The target is a bacterial HTH arsR-type domain-containing protein.

Target sequence: MKLKIKDEISEGTASRVAELFNALSDTSRILLLVALLHHERNVGSLAEMARISESAVSHHLRNLRLLHLVRARKQGRQVFYRLDDDHISDLIRSGLDHVQHG

Starting nanobody, numbered sequentially along the chain: ELQLVESGGGLVQAGGSLTVSCAASGFTFSKHTMHWSRQAPGKERELVATIFLLGFTYYADTVKGRFTISRDNAKNTLYLQMNSLKPEDTAMYYCARGPANPGGDGYWGQGTQVTVSG

Backbone model:
Amino acid sequence: MKLKIKDEISEGTASRVAELFNALSDTSRILLLVALLHHERNVGSLAEMARISESAVSHHLRNLRLLHLVRARKQGRQVFYRLDDDHISDLIRSGLDHVQHG
Amino acid sequence: ELQLVESGGGLVQAGGSLTVSCAASGFTFSKHTMHWSRQAPGKERELVATIFLLGFTYYADTVKGRFTISRDNAKNTLYLQMNSLKPEDTAMYYCARGPANPGGDGYWGQGTQVTVSG
Repeated sequence: MKLKIKDEISEGTASRVAELFNALSDTSRILLLVALLHHERNVGSLAEMARISESAVSHHLRNLRLLHLVRARKQGRQVFYRLDDDHISDLIRSGLDHVQHG
Repeated sequence: ELQLVESGGGLVQAGGSLTVSCAASGFTFSKHTMHWSRQAPGKERELVATIFLLGFTYYADTVKGRFTISRDNAKNTLYLQMNSLKPEDTAMYYCARGPANPGGDGYWGQGTQVTVSG
């Protein structure tokens, strides 16, 4: 299904889109999102992959969750993160393709 | 109810080609990233290829250049074209939606067996 896109959008919609892209304007957050493209992961795994502290990962995940870029799932005493939906996967993949194509 | 049914597996000679397919039902197929994974005897399941909503693809290094993932959203069908097959490609091939982790929150079919003799 394709989005219906008109020539105009509301200022509110534009603001929400801007917030989404602003959340992606951080190297550590991009590394975390890429780590989640194919797998769900806990904070320890994400910290290893992004080479930052678990505390930093937790702070980034809080921001990403508030913007519905990731979601959490409990399994026993572990919390696993995944990309919130597959539109986010394509957004990340498109950015990767663009920078690697050139 | 969500169903993923793989088919098209079989016995093939080394160097040969085979296409496996997956019929999807019970969800809006076109709105989901889909992947193929495989499990050889005695080995852990591994991600083989992914196709994203807009058509971007990912391939494991072991199959890059030989395998092609594709989808037909009108038919709710996922495909994997396998060329230049090697005995090492012998495995059960699974169509899947969601995280590729063993034991994760993904949905998987029953698989179709591909056996490469050679």

All structures and binding effects here are a model's predictions, plausible but unmeasured.

## Variant 1

What does G103->E do in the binder's CDR3?

Predicted affinity decreases relative to the starting design, the current lead. G103 only grazes target R73 and Q75. Despite the nearby arginine, the glutamate variant cannot be placed reliably, so the cause is unclear.

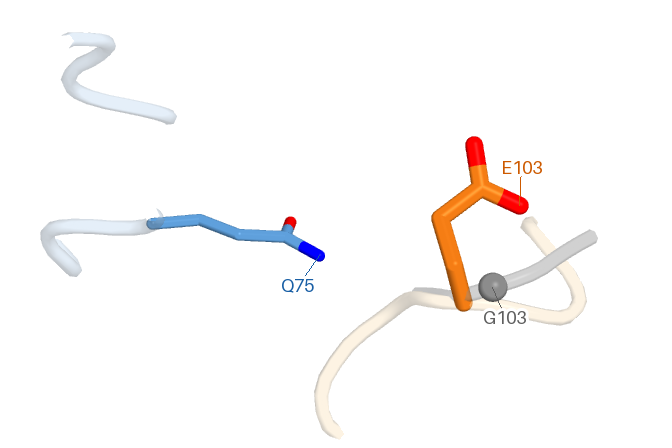
G103->E near target Q75, with the old residue gray, the new one orange and the target's blue. Dashes in these pictures mark polar contacts in a single prediction; the text goes by what most predictions agree on, which may be fewer bonds.

## Variant 2

How does S30->L in CDR1 fare?

It ranks lower. S30 has no consistent target contact, and the leucine variant's placement is uncertain, so contacts do not explain the loss.

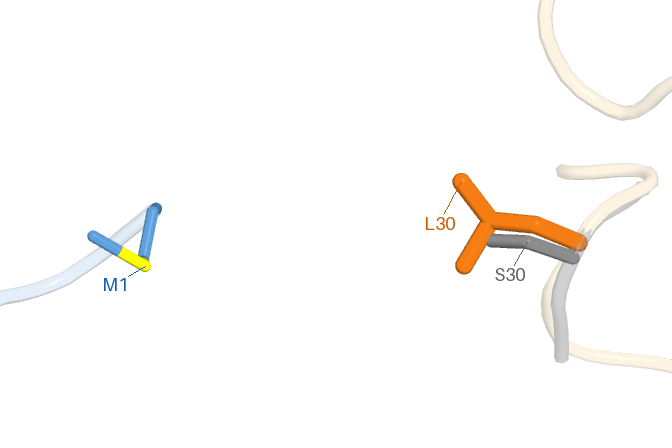
S30->L with target M1.

## Variant 3

What follows from G104->K in CDR3?

Computed binding goes down sharply. G104 brushes target E40 and R73, while the variant has no dependable binding geometry. Lysine could pair with the glutamate, but may fit poorly beside the arginine.

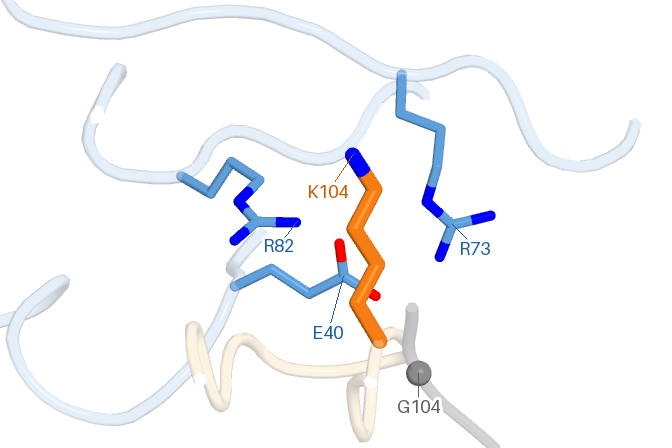
G104->K overlaid on the lead's pose, with target E40, R73 and R82.

## Variant 4

What if T33->L in CDR1 accompanies A100->Y in CDR3?

The predicted effect is strongly negative. T33 rests against target D86 and hydrogen-bonds to it through the backbone, while A100 pairs backbones with target H38. The new contacts are uncertain, and either larger side chain might crowd these bonds.

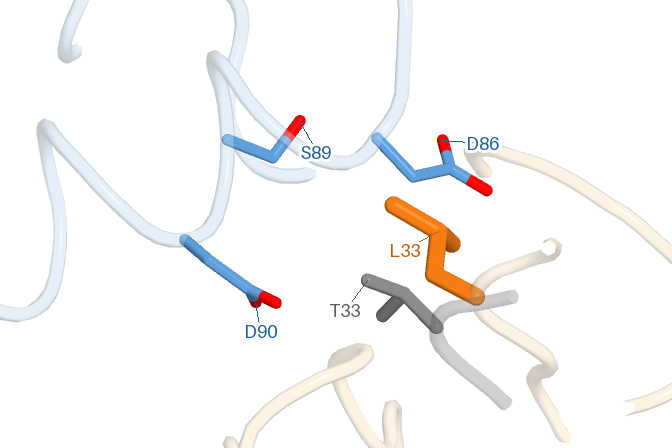
T33->L with target D86, S89 and D90.

## Variant 5

How does Y58->V in CDR2 compare?

It ranks far lower. Y58 lies against target H38, and the valine variant finds no convincing fit. A short, branched, nonpolar side chain may surrender that contact without offering a polar replacement.

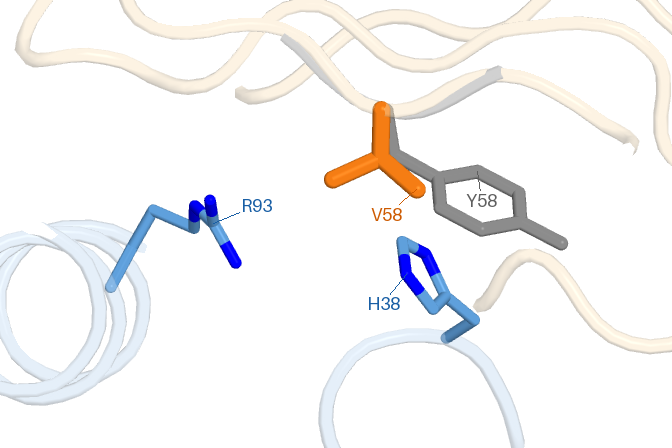
Y58->V overlaid on the lead's pose, with target H38 and R93.

## Variant 6

What happens with Y58->A plus D105->S in CDR3?

Predicted affinity decreases greatly, with no reliable complex. Alanine removes the ring that meets target H38. D105 touches target E40 and R73 and forms a salt bridge with R82, which neutral serine cannot make. Either loss could matter.

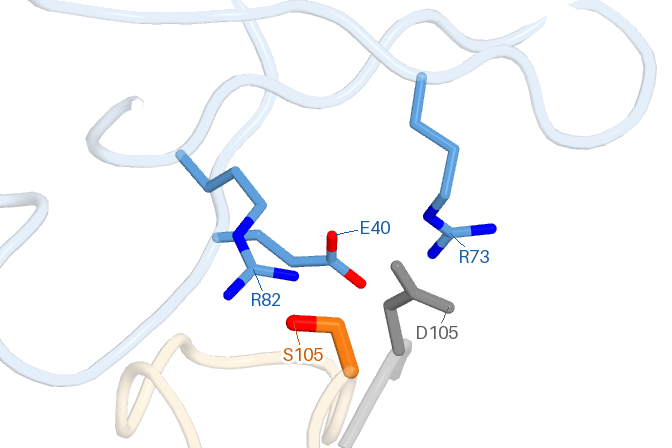
D105->S overlaid on the lead's pose, with target E40, R73 and R82.

## Variant 7

What is the effect of L53->N in CDR2?

It is computed to be very unfavorable. L53 nestles against target D86, H87 and D90, its backbone hydrogen-bonding to D90. Asparagine's contacts are unresolved, but its similar size suggests that hydrophobic character matters here.

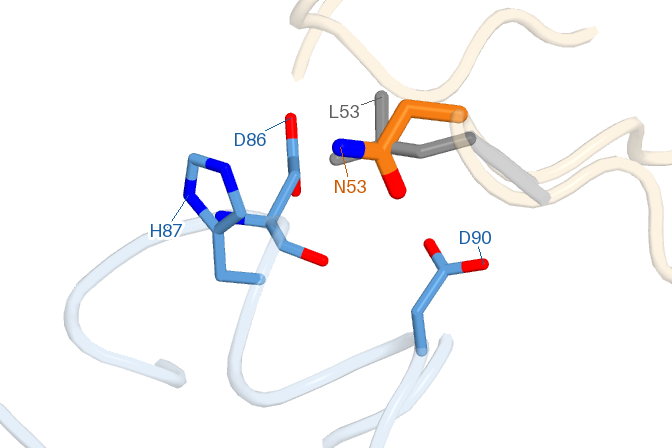
L53->N overlaid on the lead's pose, with target D86, H87 and D90.

## Variant 8

How do H32->N in CDR1 and P99->R in CDR3 fare together?

Computed binding goes down steeply, and placement becomes uncertain. H32 only skims target D86, whereas P99 sits against target H39, E40 and R82. Arginine might loosen the loop or repel R82, but neither mutation is tested alone.

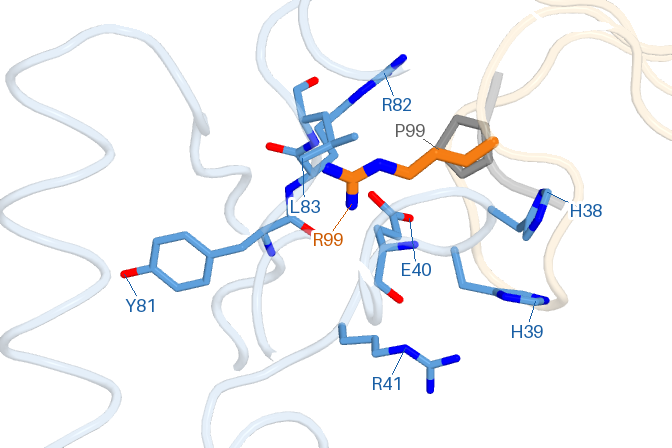
P99->R overlaid on the lead's pose, with target residues including H39, E40 and R82.

## Variant 9

What does G103->W do?

The variant ranks far lower, with no trustworthy structure to compare against glycine's faint contacts with target R73 and Q75. Since glutamate also loses here, the loop may need glycine's smallness or flexibility.

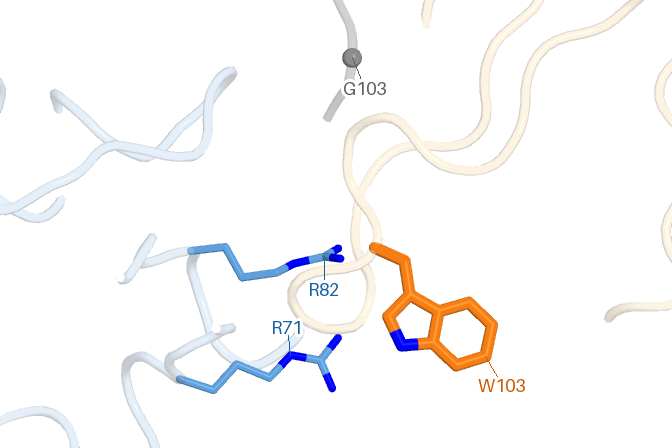
G103->W overlaid on the lead's pose, with target R71 and R82.

## Variant 10

What comes of combining L53->I and Y58->D in CDR2?

Predicted affinity increases greatly, and this becomes the current lead. I53 keeps leucine's contacts with target D86, H87 and D90. D58 still lies against target H38, adding a hydrogen bond to it and a salt bridge with R93. Binder T57 gains a backbone hydrogen bond to R93, while binder T50 loses its bond to H38.

The new charge pair makes D58 the likelier contributor, although neither mutation is isolated.

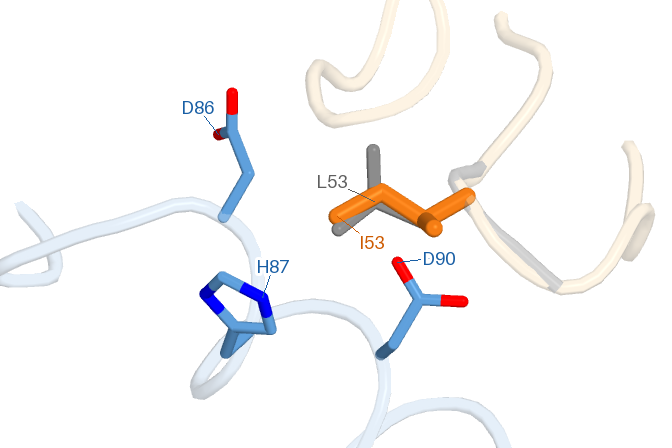
L53->I with target D86, H87 and D90.

## Variant 11

What if CDR3 takes both G98->Y and G104->L?

The predicted effect is strongly negative. G98 lightly touches target R82, as G104 does target E40 and R73, and the variant has no clear docking position. Added bulk at either site may distort the loop.

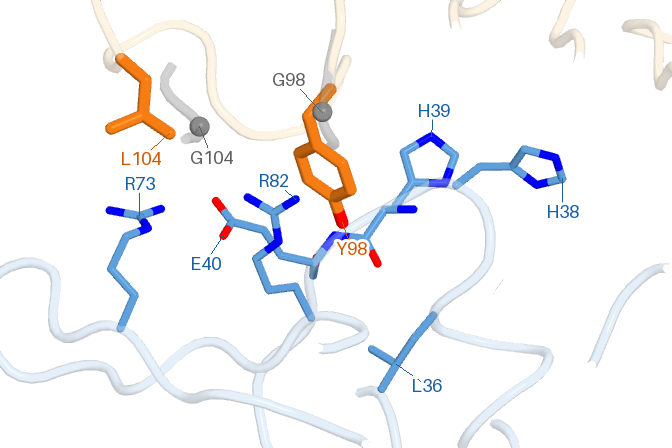
G98->Y and G104->L overlaid on the lead's pose, with target residues including E40, R73 and R82.

## Variant 12

How does G104->D compare?

It ranks far below the current lead and cannot be positioned reliably. Glycine sits near both target E40 and R73, so aspartate, like lysine, may meet a like charge.

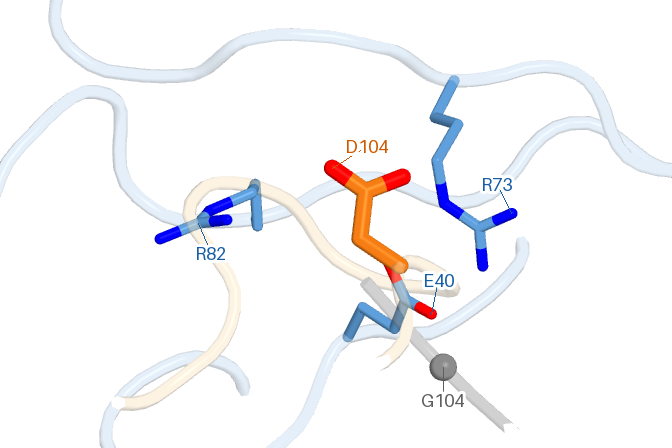
G104->D overlaid on the lead's pose, with target E40, R73 and R82.

## Variant 13

What follows from A100->L in CDR3?

Computed binding goes down. L100 keeps the backbone hydrogen bond with target H38, adds one with E40 and leans on H39, while binder P102 reaches target F80. However, binder N101 loses its H39 contact and its bond to the E40 backbone, and binder F52 leaves H38. The rearrangement apparently costs more than it gains.

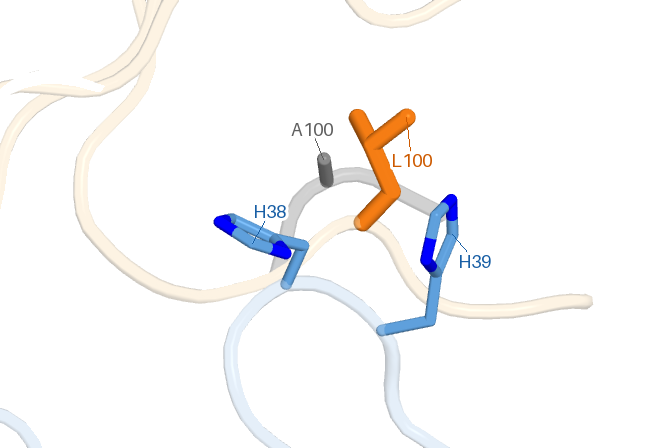
A100->L with target H38 and H39.

## Variant 14

What does T33->K do in CDR1?

It is computed to be favorable and is carried into the current lead. K33 retains threonine's contacts with target D86, while also packing against S89 and hydrogen-bonding to S89 and the L37 backbone. Binder T50 regains its bond to target H38. Lysine's length probably brings its amino group to acceptors that threonine cannot reach.

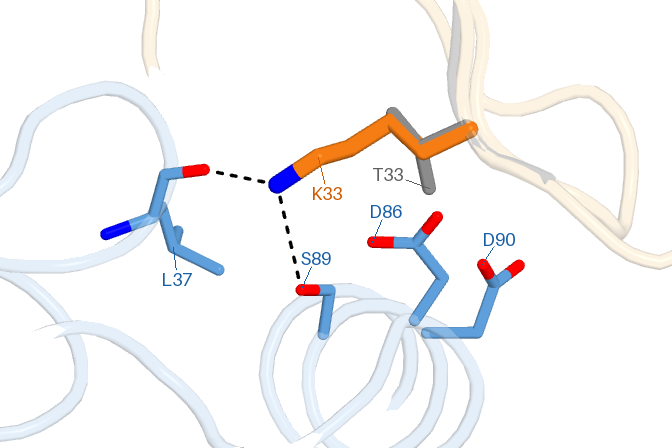
T33->K with target L37, D86, S89 and D90.

## Variant 15

What happens when K33->R is paired with L54->K in CDR2?

Predicted affinity decreases. R33 keeps the bond to target L37 and gains a salt bridge with D86, but gives up S89. K54 keeps leucine's backbone bond to target D90 without its packing. Binder T50 loses its bond to target H38, and binder F52 its contact there. Close fit may matter more than extra charge pairing, though either mutation could be responsible.

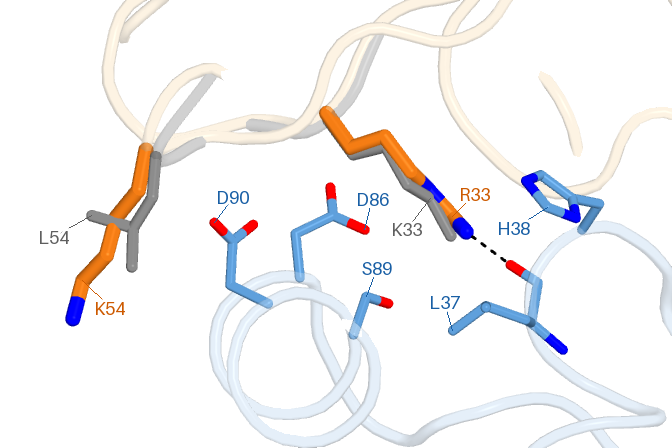
K33->R and L54->K with target L37, H38, D86, S89 and D90.

## Variant 16

How does G104->H fare?

Computed binding is essentially unchanged, so the current lead keeps glycine. Histidine turns faint contacts with target E40 and R73 into hydrogen bonds and rests against E40 and F80. Meanwhile, binder N101 stops packing against E40 and binder D105 loses its salt bridge with target R82. Gains and losses seem to cancel.

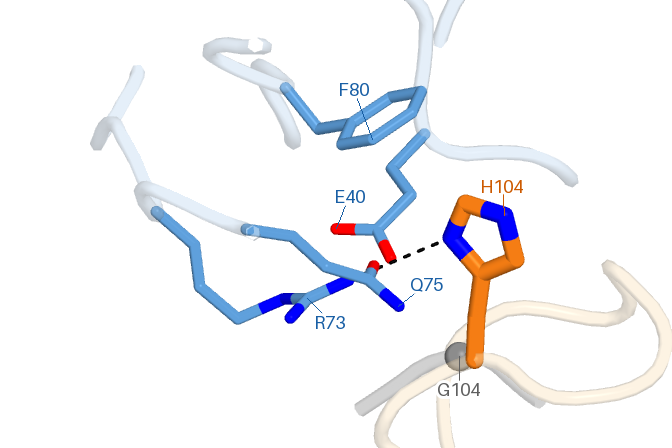
G104->H with target E40, R73, Q75 and F80.

## Variant 17

What is the effect of F52->L with I53->L in CDR2?

The pair ranks far lower. F52 spans target L37, H38, S89, D90 and R93, but L52 misses the first two, and L53 no longer packs against D90. Binder H32 and T50 lose hydrogen bonds to target D86 and H38, respectively, and binder K33 loses packing against S89. Since the starting design accommodates L53, the missing ring is the likelier cause, though unproven.

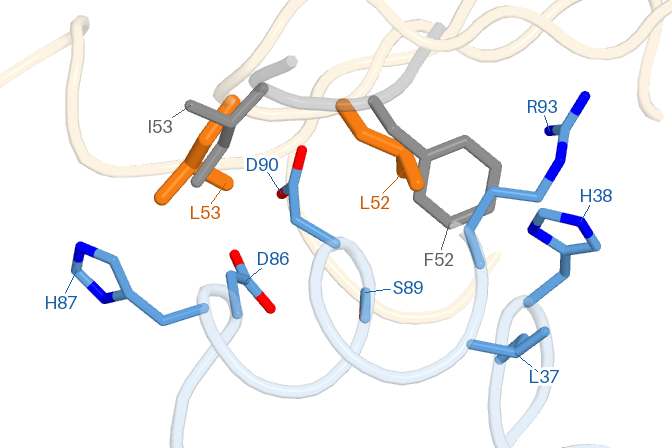
F52->L and I53->L with target L37, H38, D86, H87, S89, D90 and R93.

## Variant 18

What does F56->Y do in CDR2?

The predicted effect is about neutral, and F56 stays. Both rings lie against target R93, S94 and D97, and the hydroxyl adds no evident bond.

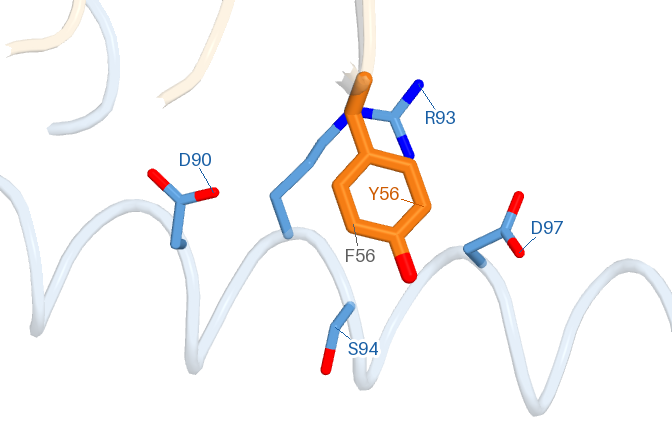
F56->Y with target D90, R93, S94 and D97.

## What the predictions favor

The best design is variant 14, carrying T33->K, L53->I and Y58->D. It ranks far higher than the start, and its interface is predicted with moderate confidence.

Final sequence: ELQLVESGGGLVQAGGSLTVSCAASGFTFSKHKMHWSRQAPGKERELVATIFILGFTDYADTVKGRFTISRDNAKNTLYLQMNSLKPEDTAMYYCARGPANPGGDGYWGQGTQVTVSG

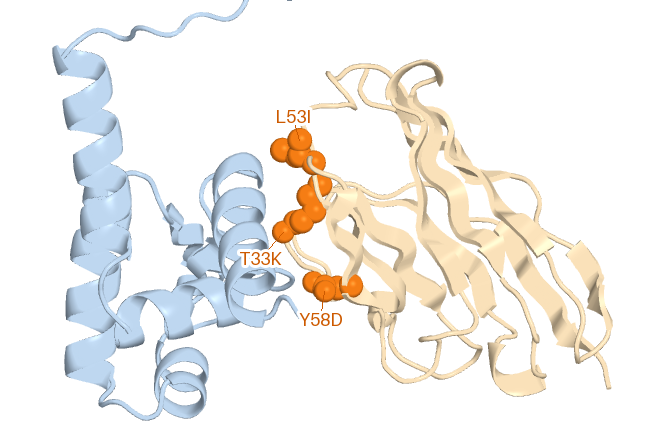
The final complex, with the target pale blue, the binder pale orange and side chains that differ from the start as orange spheres.

The predictions favor a binder whose CDR2 covers target H38 and the helical surface from D86 to D97. That means an aromatic ring at binder position 52, hydrophobic side chains at 53 and 54, and either phenylalanine or tyrosine at 56. Well-placed polar groups complete the fit: lysine at 33 reaches target L37 and S89, and aspartate at 58, introduced together with I53, links target H38 and R93.

In CDR3, the predictions favor keeping P99, A100, N101 and D105 against the target's H38 to E40 loop, R73 and R82. Glycine is preferred at 103, and at 104 only histidine matches it among the residues tried. Changes to avoid include charge at 104, added bulk at 100 or 103, asparagine at 53 and small nonpolar residues at 58. New contacts that displace several established ones bring no predicted benefit in these variants.